Target, a bacterial YdhG-like domain-containing protein: MTNRNKAVDAFMKTLEHPRKAEVERIRALILGLDKDIQERIKWNAPSFGPGQEDRVTFRLAPKGKLQLIFHRGAKAKDAAGFAFEDPSGLLQWAAKDRAVLELGEAEAVKPQVLGELVRRWMAATREG

Starting binder, a nanobody (VHH): EVQLVESGGGLVQAGGSLRLSCVASGILFRRFGMAWYRQPPGNERDWVATISRGGTSYADSVKGRFTVSRDNAKNTLYLQMNSLEPEDTATYYCWDAYYDIWGQGTLVTVSS

In silico complex, binder last:
């Protein structure tokens, strides 16, 4: 994968997480969606987005937690006109433009469903 | 084993109503979102409606005419279809996104 980042590789090498293998699989899935997706470490976890932006970020704390946070970056944006349709119904909304996807409960979310959800979020938030 | 079974389809005149059911087995029904899709003859499957913990959503073509609901005690998803039009003719499927499973479908035919 040409969009891998050495800082994220180093982070993953030393990561102590019971679901580390699943984190690596999801990382690879997200990076494989589009070569324009870049990765970095934010909020003490792998984070993904087009260019220099962060849009989907792991939440790995407390230890054993495995979530993806769907967001529009660190800077506040006007959410009043923001809308995103989620036909899967898997996103748990914390705000109009911020949602949580629980990963790795007893049954894993299917890769095709996860990949499509991330792809659509990246597209919907590409300009902000 | 997780399974979805749709029912309630049939022939109905334009302007009429139908209620579709989708019975789910092996699923913690209230936990995740479920959706209705439809496949018109000779066309691709189109999203119709979703119900989740956060509420309901609808495709523009069905807003105000269709209502998705669920009964957790019966593990059943419903689609109430009112003011039906010939363009609503399709095979209707329920989908569980978490398990990525589909029912076998139930045919709805709306005559003019």
């Amino acid at each position: 994968m040409t969009n891998r980042n050495k800082a994220v590789d180093a982070f993953m090498k030393t990561l102590e997480h019971p679901r580390k293998a699943e984190v690596e699989r999801i990382r690879a899935l997200i990076l494989g969606l589009d070569k324009d997706i870049q990765e970095r470490i934010k909020w003490n976890a792998p984070s993904f987005g087009p260019g220099q932006e962060d849009r989907v970020t792991f939440r790995l704390a407390p230890k054993g937690k495995l979530q993806l946070i769907f967001h529009r970056g660190a800077k506040a944006k006007d959410a009043a006109g923001f809308a995103f349709e989620d036909p899967s119904g898997l996103l748990q909304w914390a705000a109009k433009d911020r949602a949580v996807l629980e990963l790795g409960e007893a049954e894993a979310v299917k890769p095709q469903v996860l990949g499509e959800l991330v792809r659509r979020w990246m597209a919907a938030t590409r300009e902000g | 084993e997780v399974q979805l079974v749709e029912s309630g389809g049939g022939l109905v005149q334009a302007g009429g109503s139908l209620r579709l059911s989708c019975v789910a087995s092996g699923i913690l029904f209230r936990r995740f979102g479920m959706a209705w899709y439809r496949q018109p003859p000779g066309n691709e499957r189109d999203w119709v409606a979703t119900i989740s913990r956060g509420g309901t959503s609808y495709a523009d073509s069905v807003k105000g005419r269709f209502t998705v609901s669920r009964d957790n005690a019966k593990n059943t998803l419903y689609l109430q279809m009112n003011s039906l039009e010939p363009e609503d003719t399709a095979t209707y499927y329920c989908w569980d996104a978490y398990y990525d499973i589909w029912g076998q479908g139930t045919l709805v035919t709306v005559s003019s």

The site consists mainly of two target loops, E85–L91 and E107–K110, bordered by strand residues Q92 and W93 and helical Q112 and V113. Initially, binder F32, W47, T50, S52 and A97 rest against the first loop, Y98 and D100 engage the second, and W95 spans target S88 and V113. Numbering is sequential along each chain and follows no antibody scheme.

All structures and outcomes here come from computation, not from binding measurements. Each variant is made from, and compared with, the best design so far, called the template.

## Variant 1

The binder edits F32P and Y99S are predicted to be advantageous. In CDR1, proline only grazes target G89 and L90, where phenylalanine lay against L90, and in CDR3, position 99 remains peripheral. Binder R31 gains a salt bridge to target E107, which may outweigh the lost packing. This variant becomes the template.

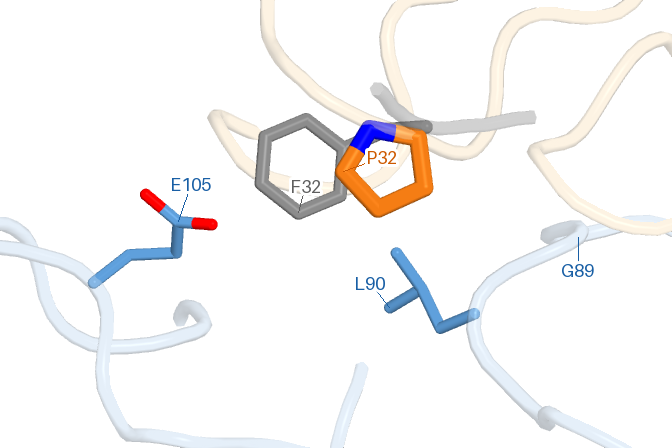
F32P is shown with target G89, L90 and E105, with the old side chain gray, the new one orange and target residues blue. Throughout, dashed lines are the polar contacts of just the one model drawn; some don't hold up in repeat predictions, and the text doesn't count them.

## Variant 2

Combining R31L, P32R, T50Y and D100P is predicted to be severely damaging, and no reliable pose emerges. Leucine cannot keep the salt bridge to target E107. Tyrosine may be too large to replace binder T50, which hydrogen-bonds to the backbone of target P87, but the four effects cannot be separated.

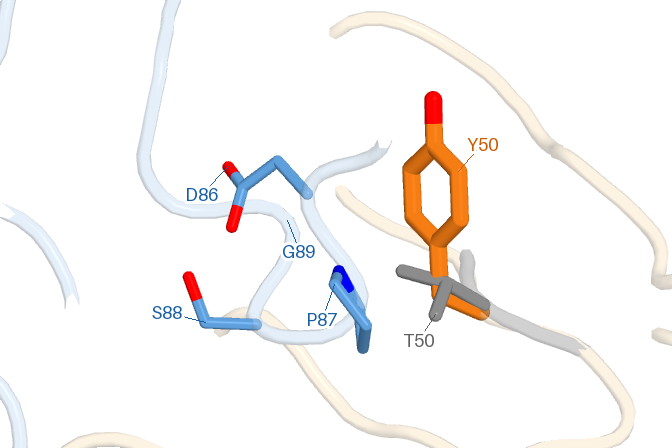
T50Y is overlaid on the template pose beside target D86–G89.

## Variant 3

For R31Y, G33N, A97K and D100Y, the prediction is strongly damaging. The binder can no longer be placed with confidence. Its small G33 and A97 lie beside target S88 and L90 in the template, so larger polar replacements plausibly crowd that loop.

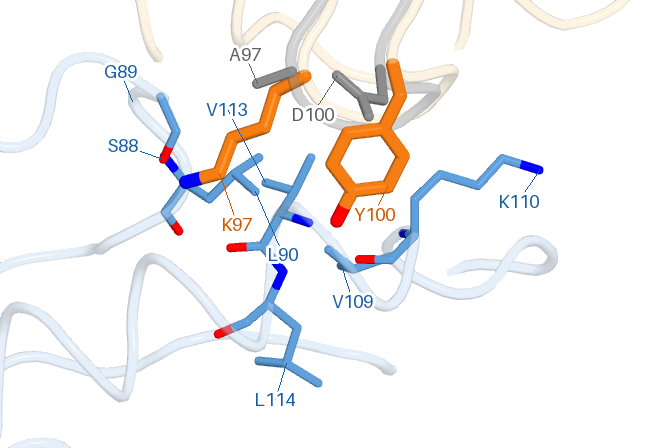
D100Y and A97K are superimposed on the template pose near target S88, L90, K110 and V113.

## Variant 4

R31V with D100M is predicted to be highly damaging, leaving the binding geometry uncertain. Both edits remove a charge near an oppositely charged partner: binder R31 pairs with target E107, and binder D100 rests against target K110 and V113. Lost charge complementarity is a reasonable inference.

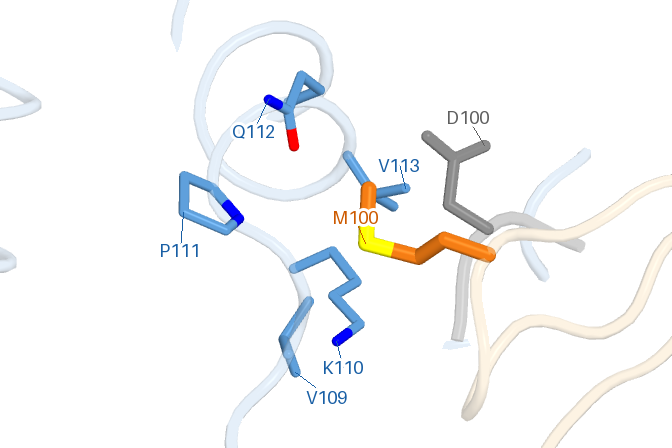
D100M is laid onto the template pose alongside target V109–V113.

## Variant 5

The CDR3 edits W95F and Y98E are predicted to be severely damaging, with no dependable complex. In the template, binder W95 contacts target S88 and V113, while binder Y98 lies along target E107–V109. Phenylalanine offers less packing surface than tryptophan, and glutamate may repel target E107.

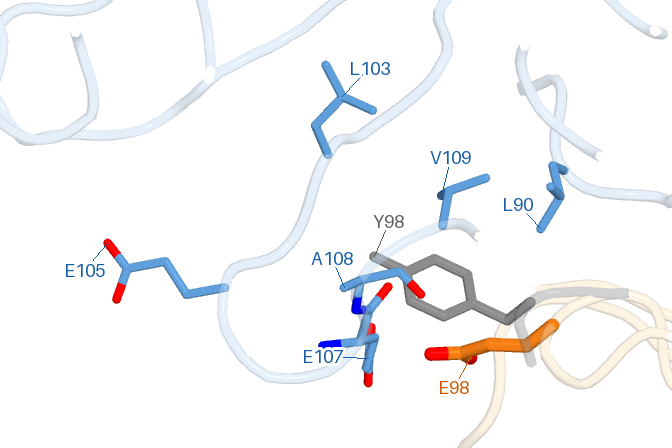
Y98E appears with target L90, L103, E105 and E107–V109.

## Variant 6

R31Y, together with the reversion S99Y, is predicted to be damaging. Binder Y31 has no consistent contact where arginine formed a salt bridge with target E107, and binder Y99 merely brushes target E107 and K110. The missing charge pair is the likelier cause.

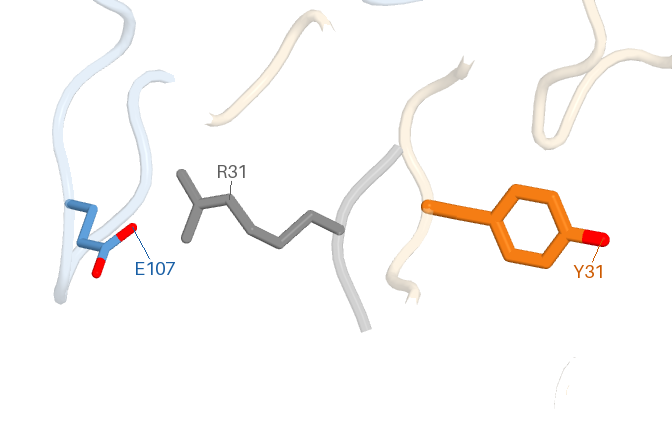
R31Y is shown with target E107.

## Variant 7

The pair G33L and S99E is strongly damaging in the prediction, and the pose is unresolved. Leucine adds bulk where glycine skims target S88–L90, possibly preventing close approach. Glutamate adds a charge where serine lightly touches target K110, and its share of the effect is unknown.

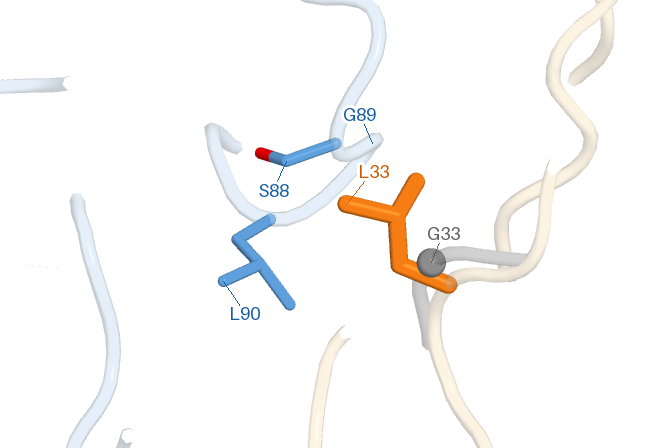
G33L is placed on the template pose next to target S88, G89 and L90.

## Variant 8

T50Y plus Y98F is predicted to be highly damaging. No trustworthy pose remains. In the template, binder T50 and Y98 hydrogen-bond to the target backbone at P87 and E107, respectively. Phenylalanine lacks the hydroxyl, while tyrosine at position 50 probably cannot reproduce threonine's compact fit.

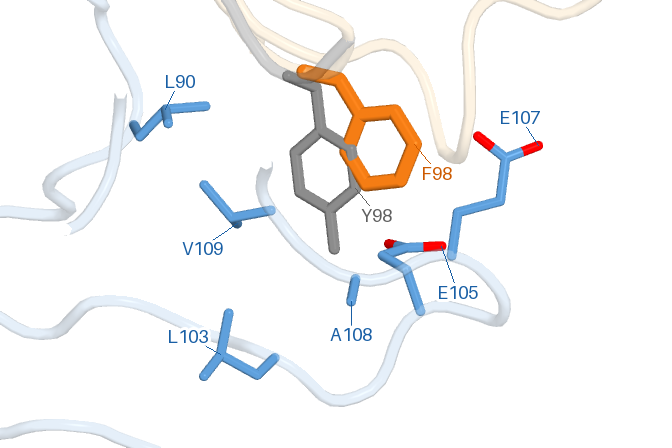
Y98F is overlaid on the template pose near target L90 and E107–V109.

## Variant 9

G54D with Y98S is predicted to be strongly advantageous. In CDR2, aspartate just reaches target Q92 and W93, where glycine had no stable contact. Serine gives up tyrosine's packing and its bond to target E107 but keeps the main-chain hydrogen bond with target K110.

Elsewhere, binder P32 settles against target L90, binder W95 loses target V113, and binder R53 pairs with target E107 in place of binder R31. These mixed changes do not readily explain so large a gain. Both edits pass into the template.

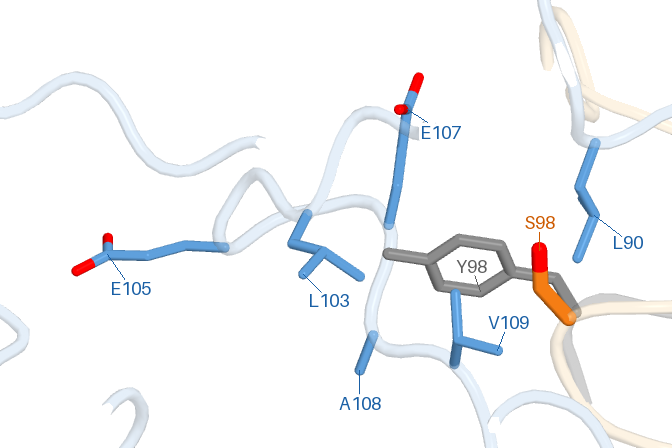
Y98S is drawn with target L90, L103, E105 and E107–V109.

## Variant 10

Introducing P32F and S52Q is predicted to be severely damaging, with no credible pose. The template's P32 and S52 sit against target L90 and G89, respectively, and both replacements are larger. Because the starting binder accommodates F32, crowding by glutamine, or by the combination, seems plausible.

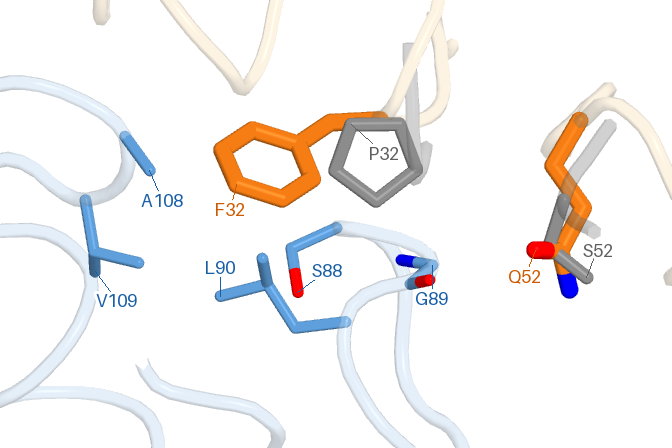
P32F and S52Q appear beside target S88–L90, A108 and V109.

## Variant 11

R53L and S98Y are together predicted to be damaging. Leucine trades arginine's salt bridge with target E107 for contact with target Q92, and tyrosine adds packing against target L90, E107 and V109. The extra contact apparently fails to compensate for the lost charge pair.

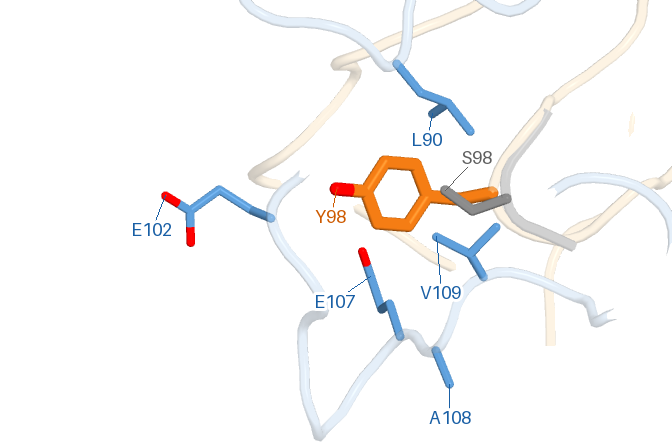
S98Y is shown with target L90, E102 and E107–V109.

## Variant 12

The combination of F29E, R30K, R53G and S98L is predicted to be advantageous. Binder positions 29 and 30 make no persistent target contact before or after. Binder L98 lies against target E107 and V109, offering a nonpolar partner for the valine, although the main-chain bond to target K110 is no longer seen.

Binder R53's salt bridge disappears, but binder R31 resumes pairing with target E107, perhaps covering the loss. Binder D96 also comes near that glutamate, a potentially repulsive arrangement. All four edits enter the template.

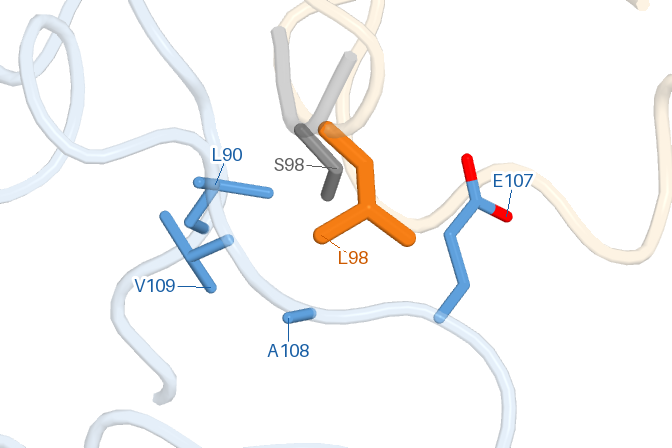
S98L is drawn beside target L90 and E107–V109.

## Variant 13

With S52R, Y58I, W95F and S99D, the predicted effect is highly damaging, and the binder's placement is uncertain. Arginine may not fit where serine meets target G89, and aspartate adds negative charge near target E107. The other edits alter binder W95, against target S88, and binder Y58, which grazes target E85.

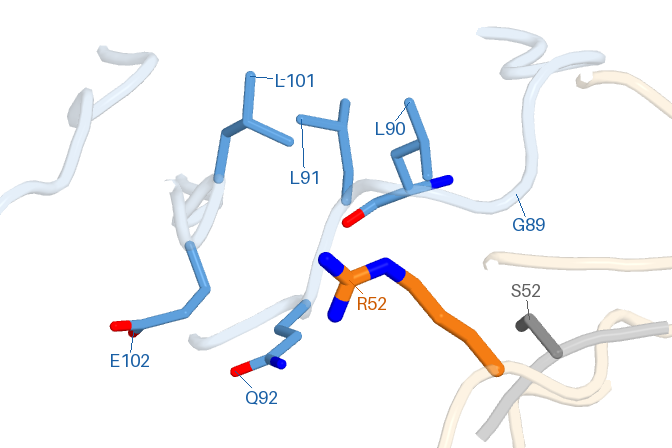
S52R appears with target G89–Q92, L101 and E102.

## Variant 14

P32T with D54F is predicted to be damaging. Threonine loses proline's contact with target L90. Phenylalanine lies against target L91 and Q92 but forfeits the hydrogen bond that the template's D54 makes to the backbone of target W93.

These losses seem to outweigh several gains: binder S52 bonds to the backbone of target G89, binder W95 regains target V113, and binder D96 no longer sits near target E107.

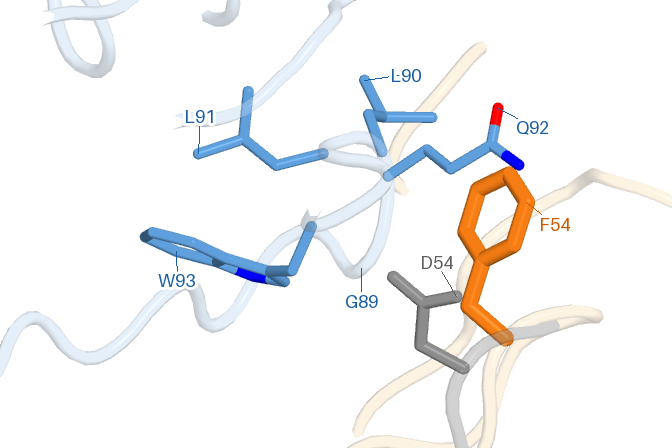
D54F is shown alongside target G89–W93.

## Variant 15

Prediction marks G33R, T50S, S52D and Y58D as strongly damaging, and no convincing pose results. All four binder positions face the target's E85–L90 stretch. Arginine may crowd it, serine offers less surface to target P87, and the aspartates approach an already acidic loop.

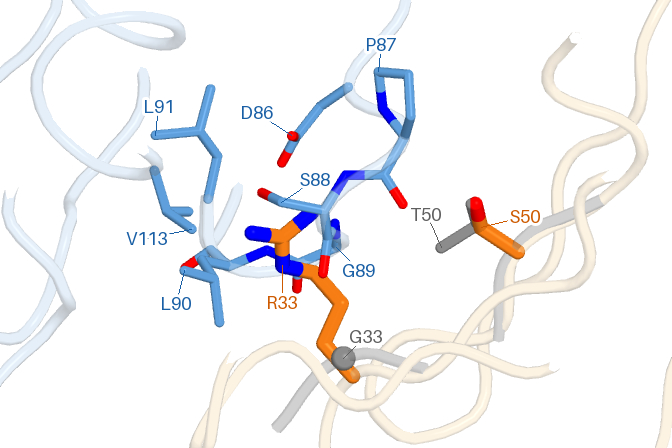
G33R and T50S are superimposed on the template pose near target D86–L91 and V113.

## Variant 16

G33P and D100P are predicted to be severely damaging, giving no well-defined complex. Proline restricts the backbone and removes its amide hydrogen. This could distort CDR1 beside target S88–L90, or CDR3 where aspartate meets target K110 and V113.

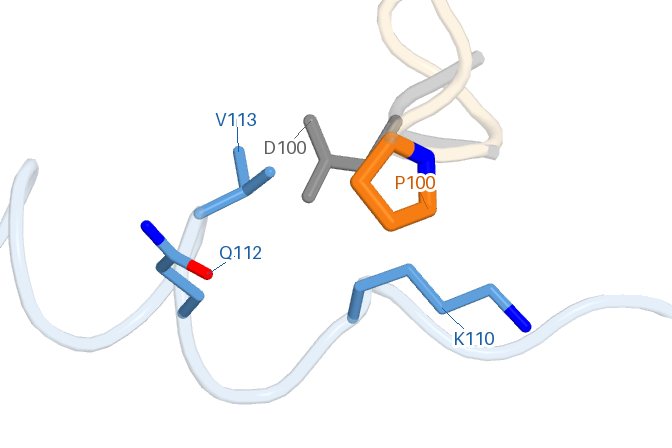
D100P is laid onto the template pose beside target K110, Q112 and V113.

## The resulting design

Variant 12 is the best design overall, with a confidently modelled interface and a large predicted advantage over the start. It carries F29E, R30K, F32P, R53G, G54D, Y98L and Y99S.

Its sequence is: EVQLVESGGGLVQAGGSLRLSCVASGILEKRPGMAWYRQPPGNERDWVATISGDGTSYADSVKGRFTVSRDNAKNTLYLQMNSLEPEDTATYYCWDALSDIWGQGTLVTVSS

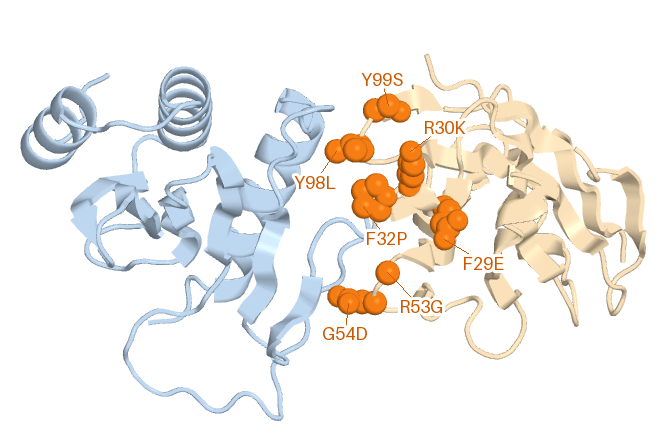
The final complex shows the target in pale blue and the binder in pale orange, with side chains that differ from the start as orange spheres.

Every variant combines edits, so preferences at single positions remain inferences. Against target P87–L90, the predictions favor compact binder residues: P32, G33, S52, A97 and the hydrogen-bonding T50, flanked by the large aromatics W47 and W95. They also favor an arginine within reach of target E107, from binder position 31 or 53, and aspartate at binder position 54 to bond with the backbone of target W93. Along the second target loop, binder position 98 accepts serine or leucine, and binder D100 is best retained against target K110 and V113.

The predictions argue against enlarging binder positions 33, 50 or 52, shrinking W95, placing acids at 98 or 99, and leaving target E107 without a positive partner.